# Redesigning a nanobody against a luciferase domain-containing protein from Paenibacillaceae

Target sequence: MTERTKPPAWFAEVCAWPGVTTGPHRFGGTEFLVNGKEIGHTHGFSLVDILLPKAVRDEAIARGKASPHHIHPESNWVSVHVTDDAAAAHAVELLRFNYDRLMNKDSARD

Starting nanobody, numbered sequentially along the chain: QVQLQESGGGLVQAGGSLRLSCAASGSDGIINLMGWYRQAPGKQREFVAISISGGIGYAGSVKGRFTISRDNAKNTVYLQMNSLEPEDTAVYYCNVIDGEWEYWGQGTQVTVSA

The predicted pose of the binder on its target:
């Protein structure tokens, strides 16, 4: 019979980053947000879509860390199909890239 | 709670066709994403096809040979598989995203003989 997937450890890790909040995504799934800006989103726990600068997108695809977007392969969105731990690590790495960029825009506070 | 029932697998000779179905029941609303993955023995599960309101996508290895479609009235997704090759042999899994929840079917075996 059908099983409901529990949130995996990588998902919980991203949710725990300082300043990250979550919200619903337009086509189902979860957006990860920092100060109201999306760093990436999921469709369930096996598909993660991440908008990247073109150079970063191209490098991520060339190195096998992500695939062209599952619907719009020509765009600067990439897809990570999280089917094993290596893919999960790649998704976290790319989400972290966006997180760091957005956090660098804000004034540091301690 | 969503329940998934896959069907349509079987044994077919290379060059043949099969049509997989996955009927979803128990949704309280619109099922936003329905798709197919597959897993061959000793390999990782891999993406095959996806249908969402924003469009349809395919893995490069099946593009042009496989067609995903759905009947929203029945909450059923289909995978038409043409020009089958032995390398398509795998268990095919239905994948559904309903709200925040991800569901997987139990899989249906597709075997393509030379």
């Amino acid at each position: 019979m059908t099983e409901r997937t529990k949130p995996p450890a990588w998902f919980a890790e991203v949710c725990a980053w300082p300043g990250v909040t979550t919200g619903p995504h337009r086509f189902g799934g979860t957006e990860f947000l920092v100060n109201g800006k999306e760093i990436g989103h999921t469709h369930g726990f096996s598909l993660v879509d991440i908008l990247l600068p073109k150079a970063v997108r191209d490098e991520a695809i060339a190195r096998g860390k992500a695939s062209p977007h599952h619907i719009h392969p020509e765009s600067n969105w990439v897809s990570v199909h999280v089917t094993d731990d290596a893919a999960a690590a790649h998704a976290v790495e790319l989400l972290r890239f966006n997180y760091d960029r957005l956090m660098n825009k804000d004034s540091a506070r301690d | 709670q969503v329940q998934l029932q896959e069907s349509g697998g079987g044994l077919v000779q290379a060059g043949g066709s099969l049509r997989l179905s996955c009927a979803a029941s128990g949704s309280d609303g619109i099922i936003n994403l329905m798709g197919w993955y597959r897993q061959a023995p000793g390999k990782q599960r891999e993406f095959v096809a996806i249908s969402i309101s924003g469009g349809i996508g395919y893995a490069g290895s099946v593009k042009g040979r496989f067609t995903i479609s759905r009947d929203n009235a029945k909450n059923t997704v289909y995978l038409q598989m043409n020009s089958l090759e032995p390398e398509d042999t795998a268990v095919y899994y239905c994948n559904v995203i309903d709200g925040e929840w991800e569901y997987w079917g139990q899989g249906t075996q597709v075997t393509v003989s030379a």

All structures and binding outcomes here are computational estimates, and none has been measured.

## G55I

Predicted binding fell with G55I. In the starting design, G55 in the binder's CDR2 only grazed target I71, and with isoleucine the complex could not be modelled reliably. A branched side chain may have been too bulky here, or the loop may have needed glycine's backbone freedom.

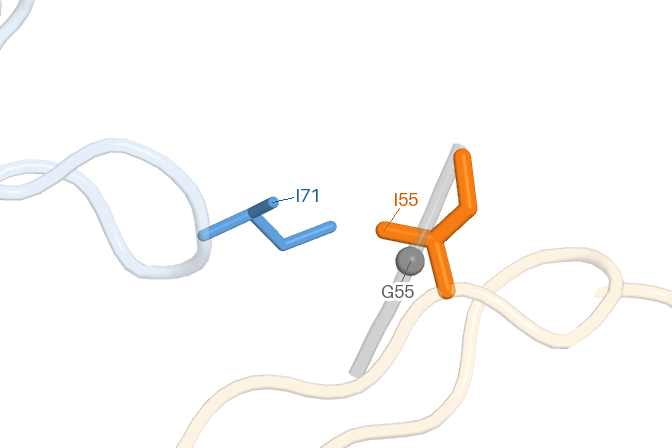
G55I near target I71, with the old side chain in gray, the new one in orange and target residues in blue. In every panel, a dashed line is a polar contact in that particular model; the text goes by what most predictions agree on, which may be fewer bonds.

## E102H

E102H seemed to diminish predicted affinity sharply. The CDR3 glutamate had packed against target T5, G44 and F45, paired its backbone with that of T5, and hydrogen-bonded to S46 and the F45 backbone. Histidine gave no dependable binding pose, perhaps because its ring could not reproduce the hydrogen bonding of a carboxylate.

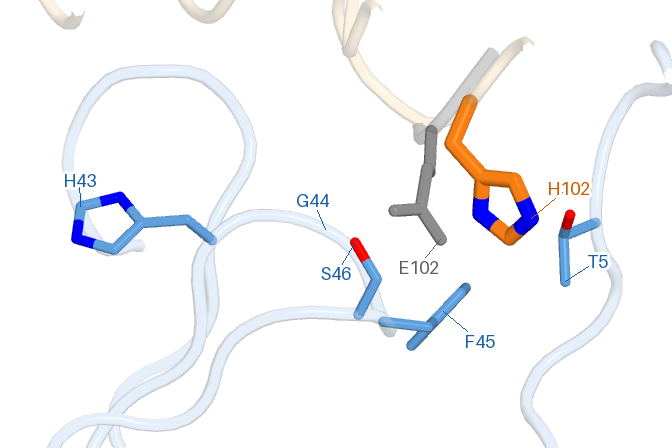
E102H with target T5, H43, G44, F45 and S46.

## N32I

In the model, N32I appeared to have little effect on binding. The CDR1 asparagine had rested against target F27 and G28, while isoleucine touched only G28. The position apparently tolerated a nonpolar side chain without profiting from it, and N32 stayed.

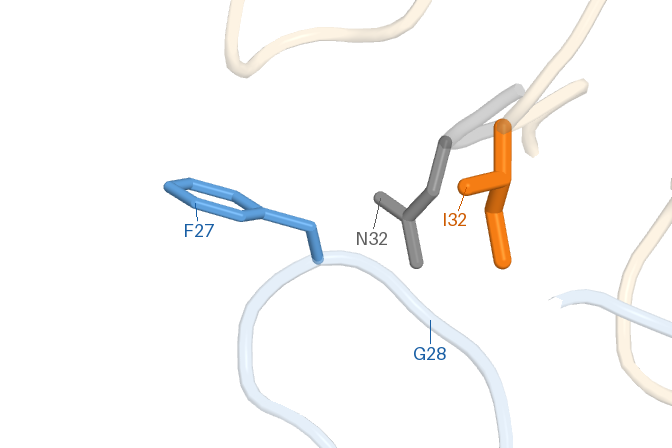
N32I beside target F27 and G28.

## E102S

E102S was a large setback for predicted binding. Serine can form hydrogen bonds, but it is uncharged and much shorter than glutamate. It probably could not reach target S46 and the F45 backbone, and no reliable complex emerged.

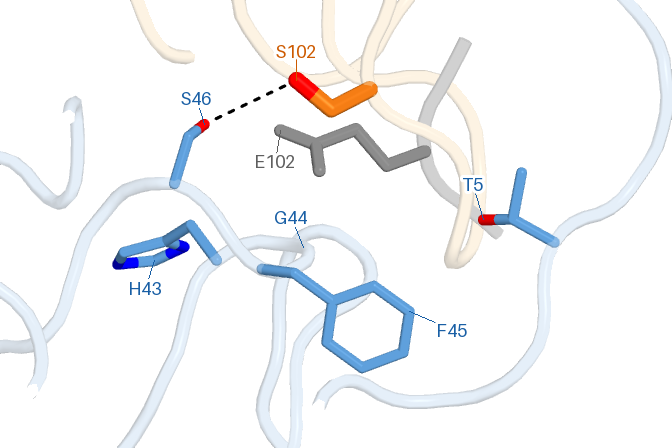
E102S with target T5, H43, G44, F45 and S46.

## I97R

The I97R variant was predicted to bind less avidly than the best design so far, still the starting nanobody. I97 in CDR3 had lain against target H43 and G44. Arginine left the binder's placement uncertain, which suggested that a long, charged side chain suited this patch less than a compact, nonpolar one.

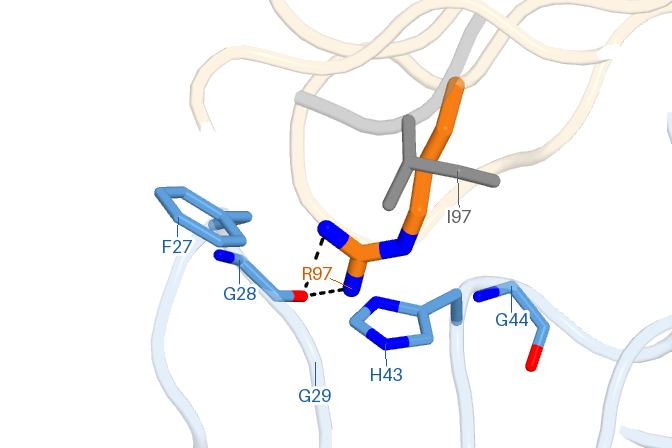
I97R among target F27, G28, G29, H43 and G44.

## E102N

After E102N, the modelled interface was much less stable, with no trustworthy pose. Asparagine offers a polar amide but lacks glutamate's length and charge. With histidine and serine also faring badly, polarity alone seemed insufficient for the site around target F45 and S46.

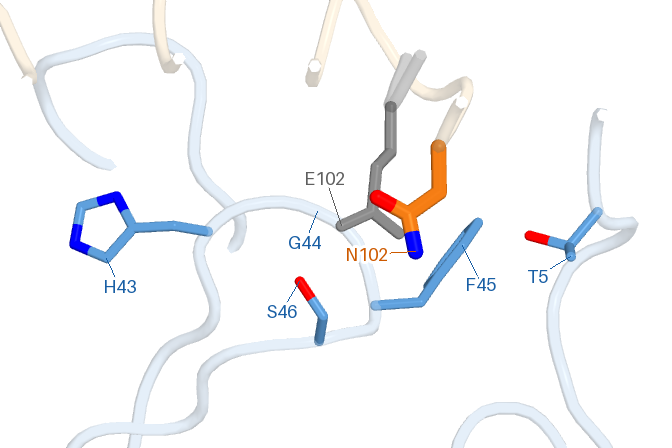
E102N with target T5, H43, G44, F45 and S46.

## I97H

For I97H, the computed result was a loss in binding relative to the best design so far. As with arginine, no convincing arrangement replaced isoleucine's packing on target H43 and G44. Both replacements were more polar and differently shaped, so either property could have mattered.

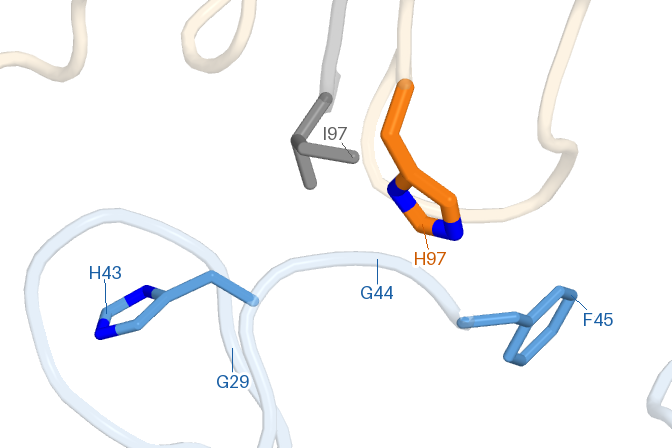
I97H near target G29, H43, G44 and F45.

## D28T

D28T seemed to enhance predicted affinity. Neither aspartate nor threonine at this CDR1 position touched the target consistently, but contacts changed elsewhere. Binder Q3 gained a hydrogen bond to the target's T2 backbone, binder R45 met target T83, and binder Y103 met target E3. Binder Q106 stopped packing on target M1.

Any benefit was presumably indirect, through loop shape or the removal of a negative charge. This variant became the best design so far.

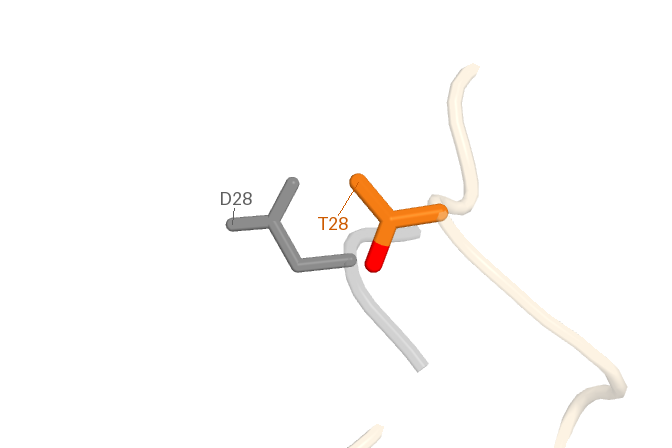
D28T, with no target residue close enough to be drawn.

## G57F

Added to the D28T design, G57F appeared to impair predicted binding severely. G57 in CDR2 had only brushed target H70 and I71. Phenylalanine gave no reliable pose, so that light contact probably did not mean there was room for a ring.

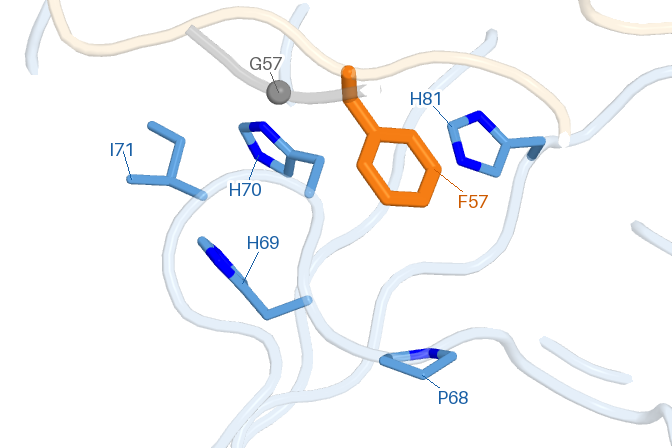
G57F beside target P68, H69, H70, I71 and H81.

## Y103D

Introduced into the D28T design, Y103D was an improvement for predicted binding. The tyrosine at the end of CDR3 had packed against target T2, E3 and R4 and hydrogen-bonded to R4. Aspartate made no lasting contact, and binder Q3 and L4 also let go of target T2. In exchange, binder N32 gained a hydrogen bond to the target's F27 backbone, while binder F47 and I52 packed on target H70 and H43, respectively.

Loosening the hold on the target's N-terminus may have let the binder settle better against these histidines. The best design so far now carried D28T+Y103D.

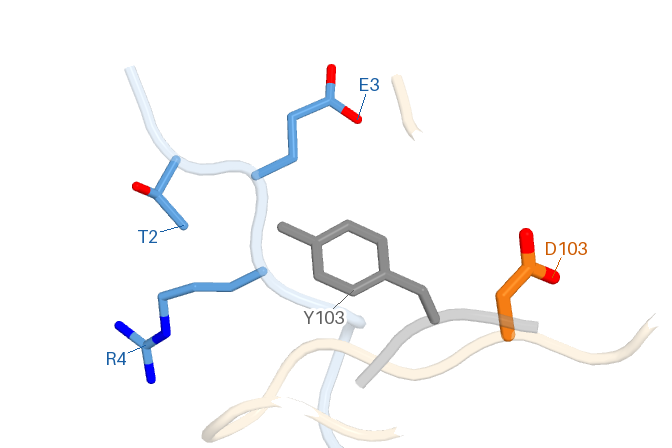
Y103D next to target T2, E3 and R4.

## G57V

The G57V variant was expected to bind far less avidly than the best design so far. Valine is smaller than phenylalanine, yet it too left the complex without a credible pose. Binder position 57, next to target H70 and I71, seemed to need glycine's tiny size or its flexibility.

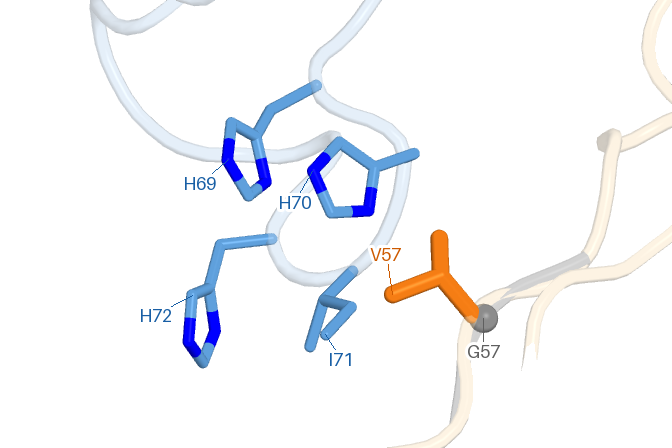
G57V laid onto the earlier design's pose, with target H69, H70, I71 and H72.

## I52R

With I52R, the predicted interface became much more stable. By this stage, the CDR2 isoleucine packed only against target H43. Arginine kept that contact, added packing on target I71 and formed a hydrogen bond to target H70.

Arginine's long hydrocarbon stem can lie along neighboring side chains while its tip donates hydrogen bonds, which plausibly suited this mix of polar and nonpolar surface. The substitution was carried forward, making D28T+I52R+Y103D the best design so far.

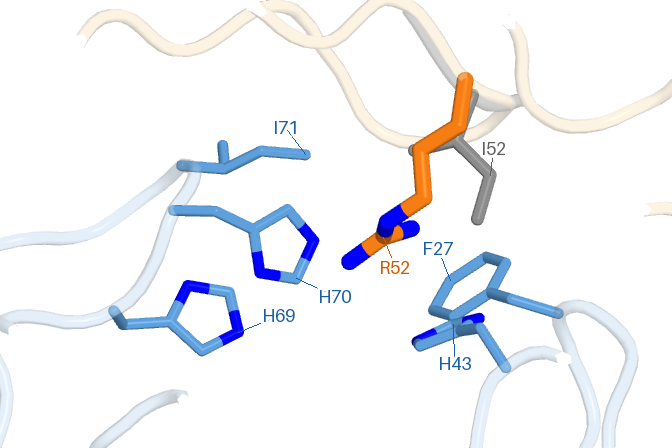
I52R among target F27, H43, H69, H70 and I71.

## G99N

The calculations for G99N showed a loss in binding relative to the best design so far. G99 in CDR3 had made a backbone-to-backbone hydrogen bond with target G44. Asparagine paired with target G29 instead, and the binder shifted.

Binder Q1 and L4 regained contact with the target's N-terminal segment, but binder N32 lost its bond to target F27, and binder F47 and R52 lost their packing on target H70 and H43. Glycine may have allowed a backbone shape that held the more favorable pose.

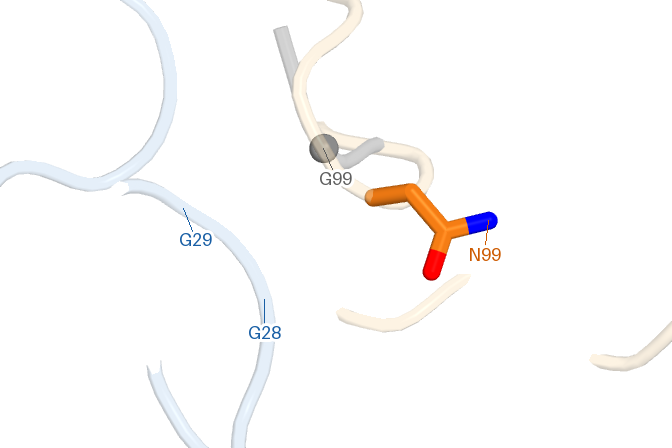
G99N near target G28 and G29.

## I56F

I56F seemed to leave predicted affinity intact. The CDR2 isoleucine had skimmed target I71, and phenylalanine made only glancing contact with H70 and I71. The pose moved, bringing binder Q1 and L4 against target R4 and T2. Meanwhile, binder N32 and E100 lost hydrogen bonds to target F27 and T5, and binder R52 left target H43. These changes may have roughly cancelled, and I56 was retained.

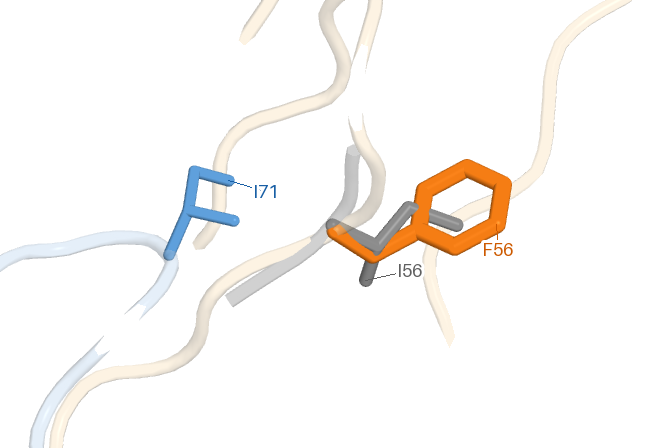
I56F beside target I71.

## R52Y

R52Y appeared to impair modelled binding greatly. Like arginine, tyrosine packed on target H43 and I71 and hydrogen-bonded to H70. It also added packing on target F27 and H70, and binder I97 regained contact with target G44.

The contacts did not explain the drop. Arginine's charge or flexibility, which both tyrosine and isoleucine lack to a large degree, may have mattered more than extra packing.

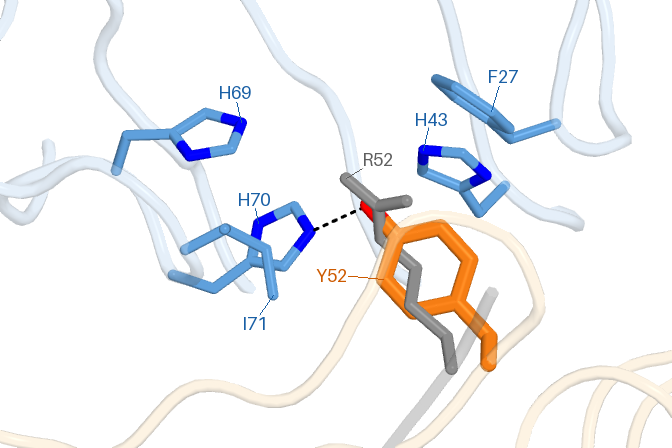
R52Y among target F27, H43, H69, H70 and I71.

## D98R

D98R was a major setback for predicted binding. The CDR3 aspartate had made only faint contact with target M1, whereas arginine placed a positive charge close to target R4. Repulsion may have driven the accompanying shift in pose.

Binder E100 lost its backbone bond to target T5 and its packing on target F45, and binder R52 slipped off target H43. New contacts from binder N32 to target F27 and G28, and from binder G99 to target G29, apparently did not compensate.

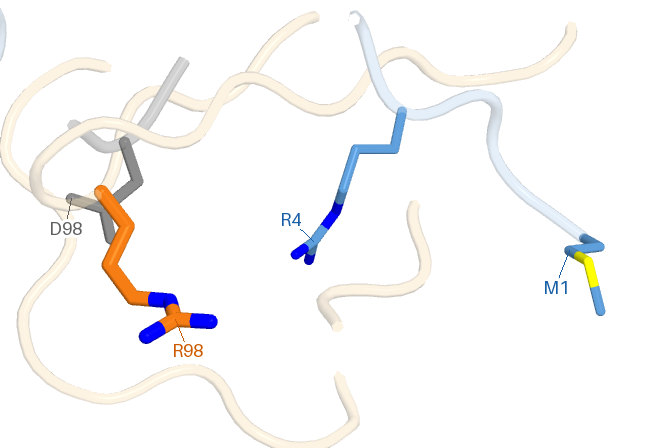
D98R near target M1 and R4.

## D28T+I52R+Y103D

The best design overall combined D28T+I52R+Y103D. It was predicted to bind far better than the starting nanobody, and its interface was modelled with confidence.

Final sequence: QVQLQESGGGLVQAGGSLRLSCAASGSTGIINLMGWYRQAPGKQREFVAISRSGGIGYAGSVKGRFTISRDNAKNTVYLQMNSLEPEDTAVYYCNVIDGEWEDWGQGTQVTVSA

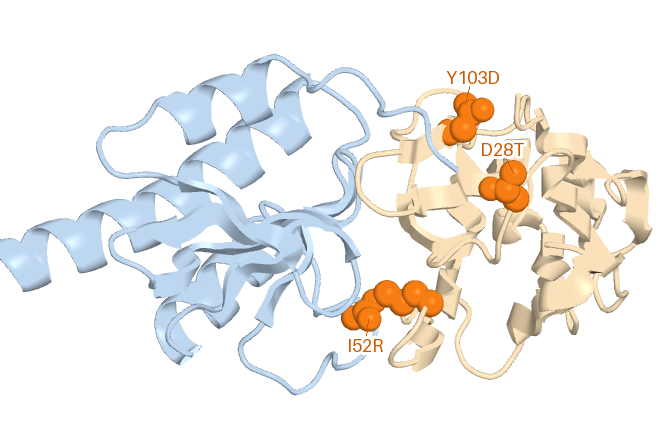
The whole final complex, with the target in pale blue, the binder in pale orange and side chains that differ from the start as orange spheres.

## What this target wants from a binder

The predictions favored a CDR3 with well-placed acidic side chains. Binder E102 hydrogen-bonded to target S46 and the F45 backbone, and histidine, serine and asparagine were all poor substitutes. Binder E100, which was never varied, formed a salt bridge with target R4. Nearby, the models preferred nonpolar I97 against target H43 and flexible G99 for backbone pairing with target G44.

In CDR2, they favored arginine at 52, spanning target H43, H70 and I71, and glycine at 55 and 57. Other binder residues supported the interface, though their preferences went untested: L33 on target H43, F47 and I50 on target H70, and Y37, Q44 and R45 along target H81, T83 and D84. Threonine at binder position 28 and aspartate at 103 helped without steady contacts of their own, while positions 32 and 56 tolerated the hydrophobic replacements tried.

The predictions argued against adding bulk at the CDR2 glycines, putting arginine or histidine at 97, and placing a positive charge at 98 near target R4. They also warned against choosing by contact alone: tyrosine at 52 touched more of the target than arginine did, yet was predicted to bind much more weakly.